# Nanobody substitutions against a thioredoxin domain-containing protein

The target is a thioredoxin domain-containing protein from Pentapetalae, possibly a single domain of it.

Target sequence: MKGQQQLKKSKVVKIDSRKSWEHHITNATNKGYPVMVHFSAYWCMPSITMNPFFEELASTYQSVLFLNVDVDEVKLPSWKSKPFLPFC

Starting nanobody, numbered sequentially along the chain: EVQLVESGGGVVQPGGSLRLSCAASGFSFSDALMYWYRQAAGIERELIASISLKGLTIYVDSVKGRFTISRDNSENTMYLQMNSLRAEDTGLYYCTAQELIVEGGRLDQPFYWGQGTLVTVSS

This is the structural model for those sequences.
Amino acid sequence: MKGQQQLKKSKVVKIDSRKSWEHHITNATNKGYPVMVHFSAYWCMPSITMNPFFEELASTYQSVLFLNVDVDEVKLPSWKSKPFLPFC
Amino acid sequence: EVQLVESGGGVVQPGGSLRLSCAASGFSFSDALMYWYRQAAGIERELIASISLKGLTIYVDSVKGRFTISRDNSENTMYLQMNSLRAEDTGLYYCTAQELIVEGGRLDQPFYWGQGTLVTVSS
């Protein structure tokens, strides 16, 4: 559906807090779903431009939980220094 | 055994064209995100073009309109058509792949690198 469309529901879950992170990780662990995490930051444009690829993956691999974490909004417990961003 | 073998690099004058190929084996090509990286002397590798499983393409601004990434899943091959080449395009061009393997509630996403093919744009 190109350009005429109903807004598709995104399967990628945006993580906006440590509490939300722990909720989704715990739920996926209890249910046995694998998780793929996309870390993004406004100062790392390749991480932002890859967002459509992760939406495509989420629609393709529906047995996988896809999370998007904005590293400037979320401080995770294992975060001792700046997080590694593989596209930057 | 995974292999990504780039070809098509060479010496070309500014304004010229080259077509790079990447022959892939040893993994599920149709389940892989594919990328071209380049590395100029003294500079870190940079992602320049990406293509998704379903053919969605993304380019960095410096190559938009000049380079075209494509893939042929029946031939396990990715291409980079490079037009209007400039001196700053000189570098080693790497084919890379990020395979997605979903089996029995597990997800693996190994990342593979080719050896690179050299592109030299010189007057």

All structures and binding effects here are computed predictions, and nothing is measured.

1. What does Y35L/K54N do to the nanobody? The mutant scores far below the start, which remains the working design. Originally, Y35 in CDR1 grazes target M50 and F87, while K54 in CDR2 lies against target E56 and hydrogen-bonds to it through the backbone. With both side chains shortened, no reliable binding pose emerges, and the two effects cannot be separated.

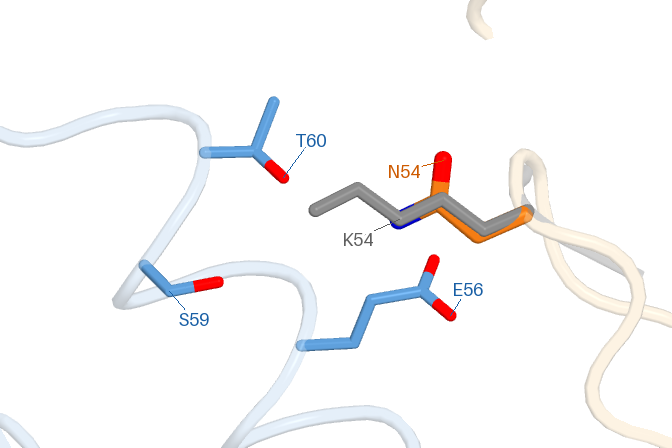
K54N is overlaid on the earlier pose, with the old side chain gray, the new one orange, and target E56, S59 and T60 blue. In every panel, a dashed line is a polar contact in that particular model; only those that persist from model to model count as bonds in the text.

2. How does K54D fare alone? The modelled interaction gets much weaker, so lysine stays. The mutant cannot be placed with confidence, but it swaps a positive charge for a negative one at a position that lay against target E56, making repulsion a plausible cause.

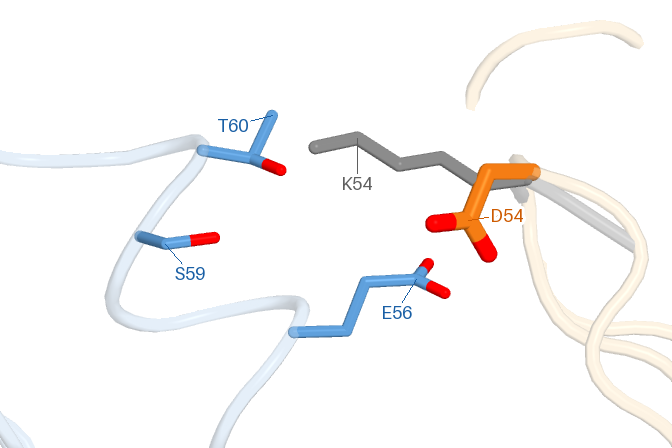
K54D is overlaid on the earlier pose beside target E56, S59 and T60.

3. What if S50G removes a side chain from CDR2? This mutant scores far above the start and becomes the working design. Serine rested against target F53, which glycine hardly reaches, and binder Y35 now meets that ring. Binder K54 also gains a hydrogen bond to target T60, while binder L53 loses its backbone bond to target E56. The freed space may let the two aromatic rings settle together.

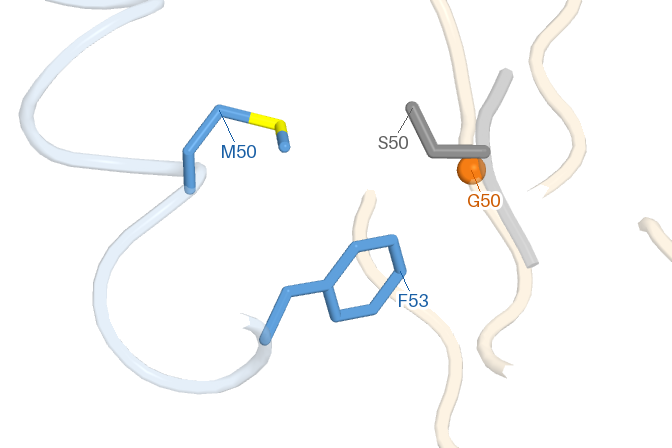
S50G is shown with target M50 and F53.

4. Does L33M/S52W/L100V, with a substitution in each CDR, help or hurt? It is expected to hurt greatly and is dropped. In the working design, L33 lies against target F53 and L57, S52 touches target F53 and hydrogen-bonds to E56, and L100 covers target M36, L57 and Y61. The mutant has no dependable pose. Tryptophan may be too bulky for the serine's place, though any of the three could be responsible.

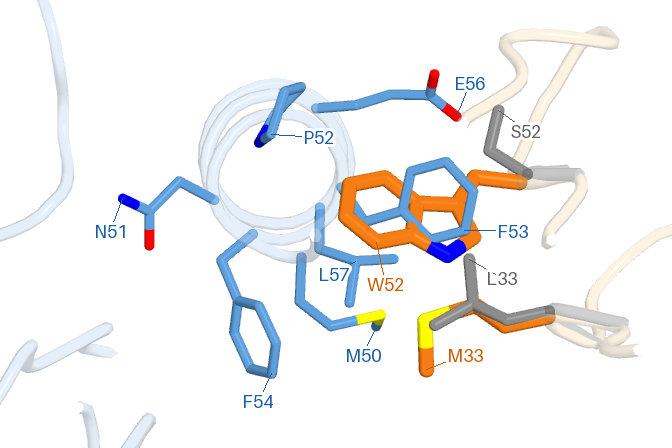
S52W and L33M are overlaid on the earlier pose near target F53, E56 and L57.

5. Where does G50S/L56I/F111Y land? It scores far below the working design, which stands. The restored serine meets target F53 again, I56 touches target F53 and E56 where leucine touched P52 and F53, and binder position 111 makes no lasting contact either way. The nanobody shifts, and its K54 loses the bond to target T60. Refilling the space at position 50 may account for part of the loss.

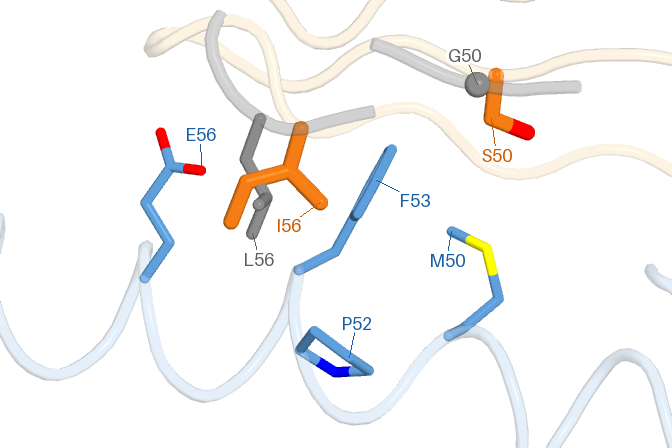
L56I and G50S appear with target M50, P52, F53 and E56.

6. What about L33N/L56I/E99R? The modelled interaction becomes far weaker, and none of these is kept. Binder L33 and L56 flanked target F53, whereas E99 in CDR3 had no regular partner. No trustworthy pose is found, but a polar asparagine would plausibly be a poor match for the hydrophobic target residues F53 and L57.

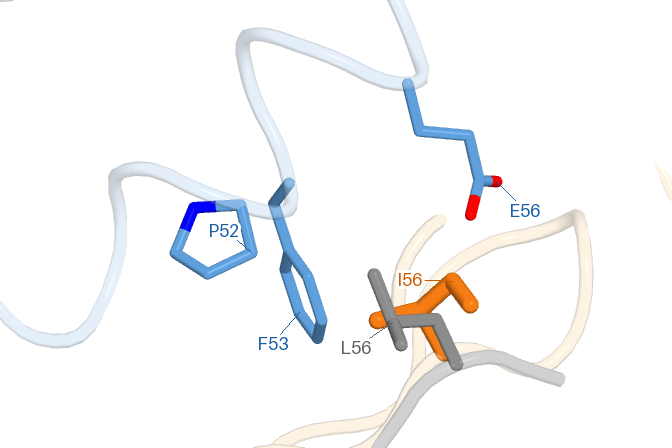
L56I is overlaid on the earlier pose beside target P52, F53 and E56.

7. What follows from Y35V/G50V/L100F? The mutant scores far below the working design and is set aside, its placement uncertain. It removes the tyrosine that lay against target M50 and F53, adds a branched side chain at position 50 beside that same F53, and enlarges the residue facing target M36, L57 and Y61. Disturbed packing around F53 is one possible explanation.

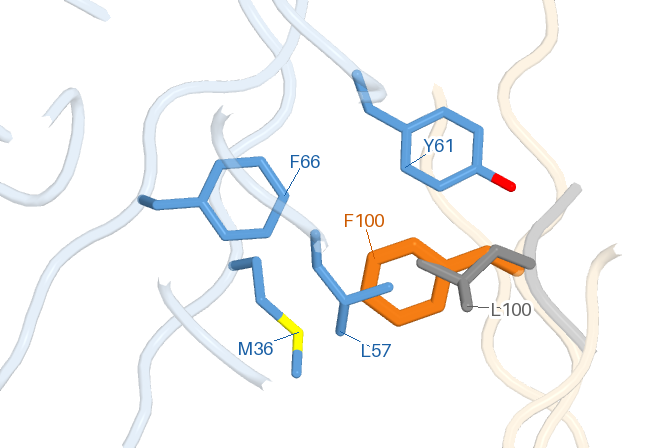
L100F is shown among target M36, L57, Y61 and F66.

8. How does the nanobody respond to L53R/V102S? The pair is expected to hurt badly and is not retained. Arginine keeps the leucine's contact with target Y61, but serine gives up the valine's hold on target Y61 and V64 and only brushes P34. The pose moves, separating binder L33 and Y35 from target F53 and breaking the bond from binder S52 to target E56. The valine may be a hydrophobic anchor, although this pair does not isolate it.

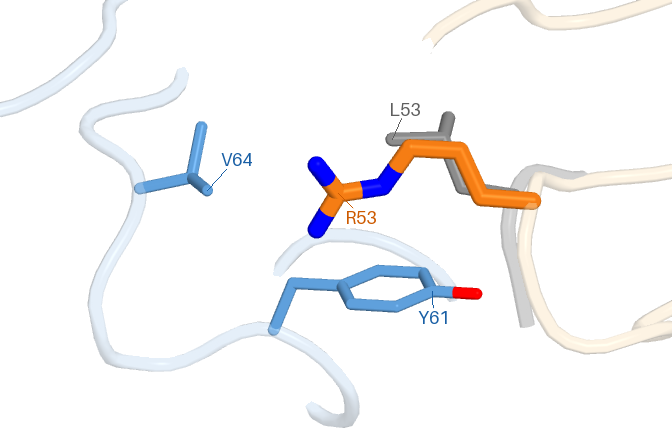
L53R is shown near target Y61 and V64, with the old binder overlaid on the new pose.

9. What happens with S28T/L100F? The modelled interaction gets stronger, and both substitutions join S50G in the working design. Position 28 in CDR1 has no stable target contact before or after. F100 keeps the leucine's partners, target M36, L57 and Y61, a hydrophobic patch that plausibly suits an aromatic ring. Binder L33 and Q98 now reach target F84, with Q98 hydrogen-bonding to its backbone, while binder K54 lets go of target T60. This suggests that phenylalanine alone does not explain mutant 7.

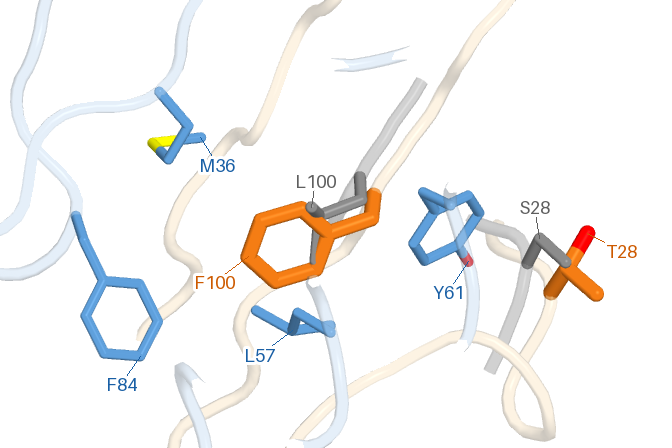
L100F and S28T are shown with target M36, L57, Y61 and F84.

10. Which way does I58W/L107H/P110D move the prediction? It scores far below the working design and is discarded. W58 retains target T49 and M50 but loses F53, H107 leaves target P34 and M36 for W21, and D110 lacks the proline's faint contact with target K82. The nanobody repositions, and its L33 and Q98 lose target F84. Both aliphatic residues may fit their hydrophobic sites better than the rings that replace them.

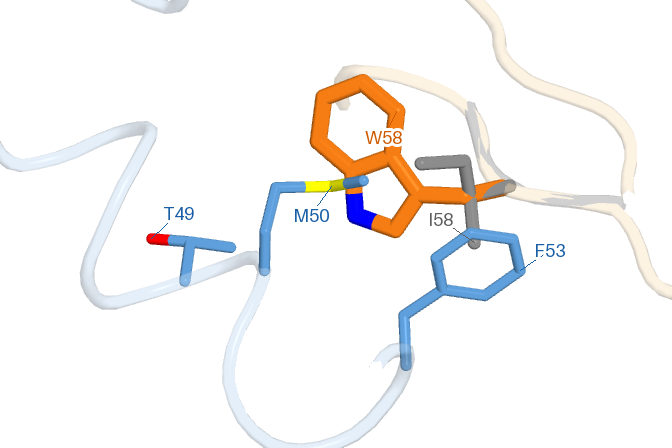
I58W is shown by target T49, M50 and F53, with the old binder overlaid on the new pose.

11. What does F29I/E99R/P110F bring? This mutant scores above the working design and replaces it. None of the new side chains touches the target consistently, and of the old ones only P110 grazed it, at K82. Binder L53 loses contact with target Y61, and binder Q109 loses a hydrogen bond to the backbone of target K82. The contacts do not explain the gain.

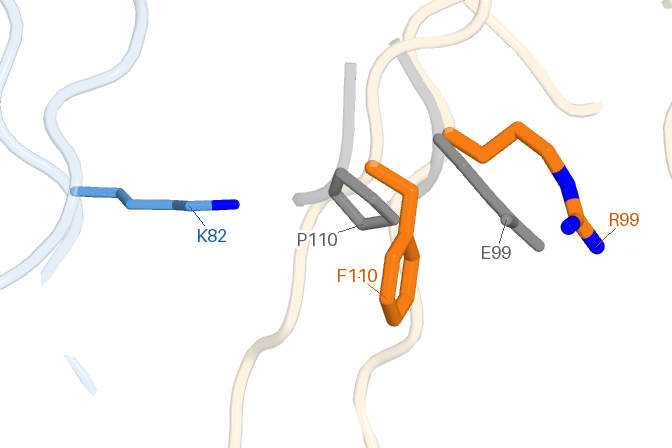
P110F and E99R are shown with target K82.

12. Is L33N/Q98G a gain or a loss? The modelled interaction gets much weaker, so both original residues stay. Leucine spanned target F53, L57 and F84, but asparagine reaches only F53. Glycine loses both the glutamine's packing and its hydrogen bond at target F84. Binder F100 also leaves that residue, and binder L53 and K54 lose their backbone bonds to target E56. New contacts from binder Y35 and L107 to target F87 and Y61, respectively, apparently cannot compensate.

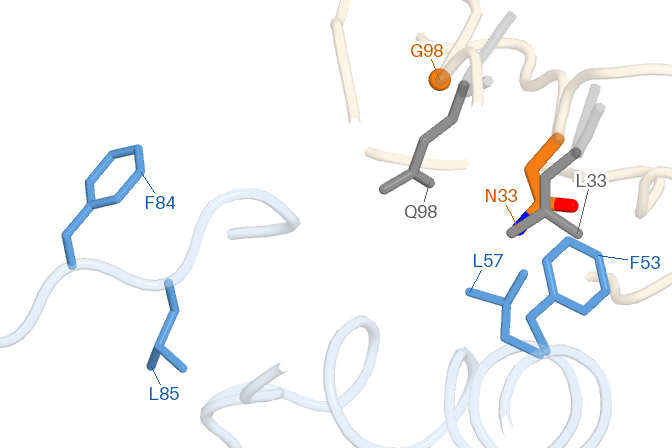
L33N and Q98G appear with target F53, L57, F84 and L85.

13. What does G50S do by itself? It is expected to hurt, and glycine is kept. Serine presses against target F53 where glycine only skimmed it, but binder L33, Y35 and framework L47 lose contact with target L57, F53 and M50, respectively. Together with mutant 3, this suggests that even a small side chain here holds its neighbours away from the target.

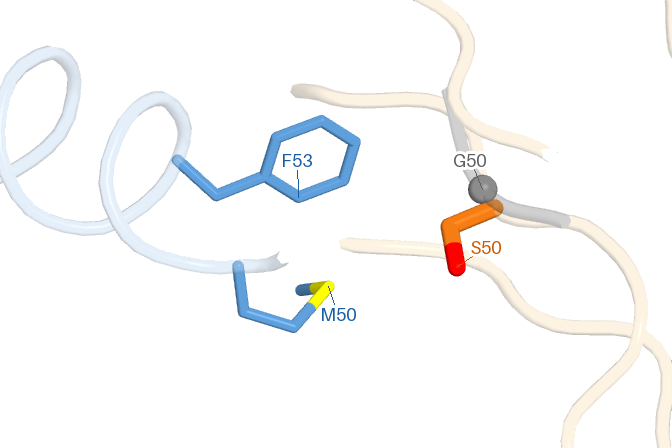
G50S is shown with target M50 and F53.

14. How does L33M/S52M/V102F compare? It scores far below the working design and goes no further, with no convincing pose. M52 lacks the hydroxyl that bonded to target E56, M33 brings a more flexible chain to the site at target F53, L57 and F84, and F102 adds bulk where valine met target Y61 and V64. Any of these could contribute.

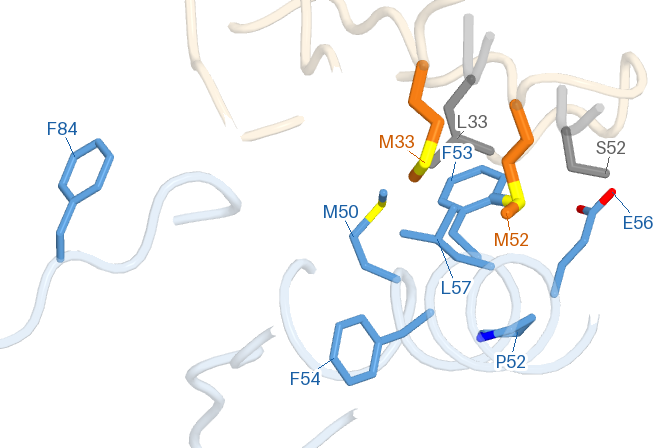
S52M and L33M appear near target F53, E56, L57 and F84.

15. And I51F/S52Y/Q98I? The modelled interaction is far weaker, leaving the working design unchanged. Binder I51 only grazed target F53, whereas S52 and Q98 supplied hydrogen bonds to target E56 and the F84 backbone. The new arrangement is unresolved, but isoleucine's side chain cannot hydrogen-bond, and tyrosine probably carries its hydroxyl too far out to stand in for serine.

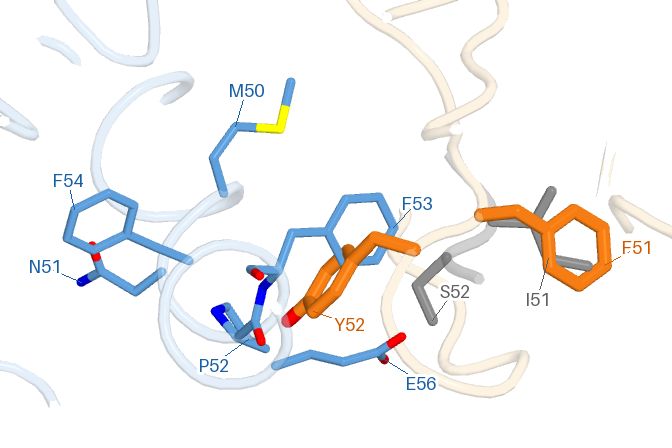
S52Y and I51F are overlaid on the earlier pose near target P52, F53 and E56.

16. What comes of G50A/F100S? These substitutions are expected to hurt severely, and neither is adopted. Alanine adds a methyl group where glycine sat by target F53, and serine removes the ring that lies against target L57, Y61 and F84 in the working design. Without a reliable pose, crowding at one site and a cavity at the other both remain possible causes.

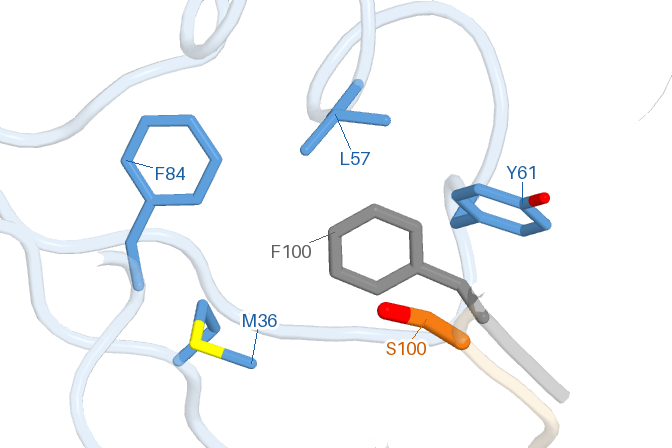
F100S is overlaid on the earlier pose among target M36, L57, Y61 and F84.

17. What is the effect of S52W/L107W? The mutant scores far below the working design and is rejected. Large rings replace the serine that bonded to target E56 and the leucine nestled against target P34, M36 and V64, and no clear binding mode results. Every mutant with a larger residue at position 52 fares poorly, which suggests limited room, although each carries other substitutions too.

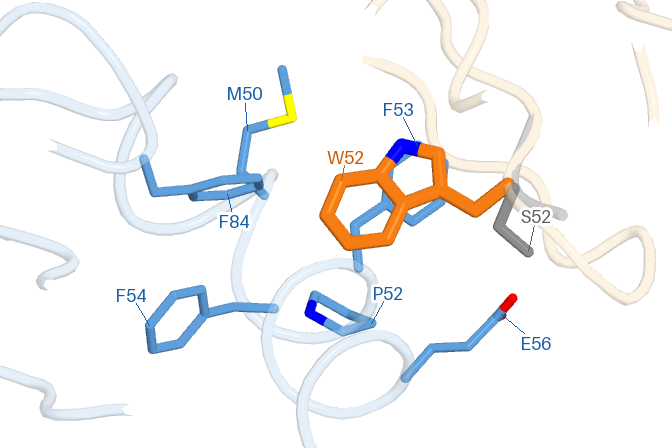
S52W is overlaid on the earlier pose near target P52, F53 and E56.

The best design overall is mutant 11, which carries S28T/F29I/S50G/E99R/L100F/P110F. It scores far above the start, and its interface is predicted with confidence.

Final nanobody: EVQLVESGGGVVQPGGSLRLSCAASGFTISDALMYWYRQAAGIERELIAGISLKGLTIYVDSVKGRFTISRDNSENTMYLQMNSLRAEDTGLYYCTAQRFIVEGGRLDQFFYWGQGTLVTVSS

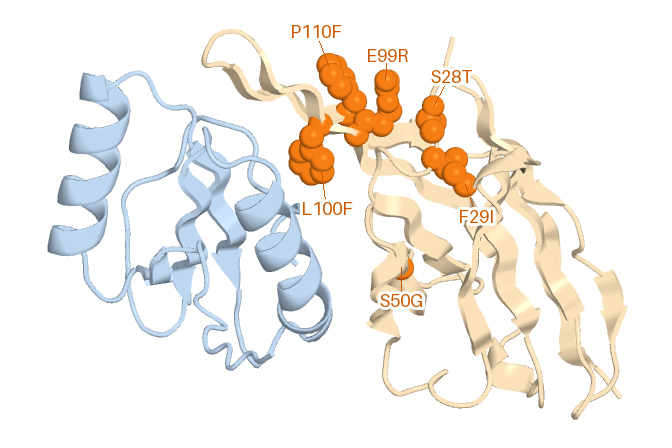
The final complex has the target in pale blue, the binder in pale orange, and the side chains that differ from the start as orange spheres.

What does this target want from a binder? The predictions favor a close hydrophobic fit around target F53 and its helical neighbours, supplied by binder L33, Y35, L47, L56 and I58. They favor glycine at binder position 50, the one gain traced to a single substitution. Beside target E56 they favor a small hydrogen-bonding serine at binder position 52, backbone bonds from L53 and K54, and lysine over aspartate at 54.

In CDR3, the favored pattern is aromatic F100 against target L57, Y61 and F84, aliphatic V102 and L107 across target P34, M36, Y61 and V64, and glutamines at 98 and 109 bonding to the target backbone at F84 and P83. The predictions argue against a side chain at binder position 50 or a negative charge at 54. Less certainly, because these substitutions come only in combinations, they also disfavor bulk at 52, polar residues at 33, 100 or 102, rings at 58 or 107, and the loss of Q98.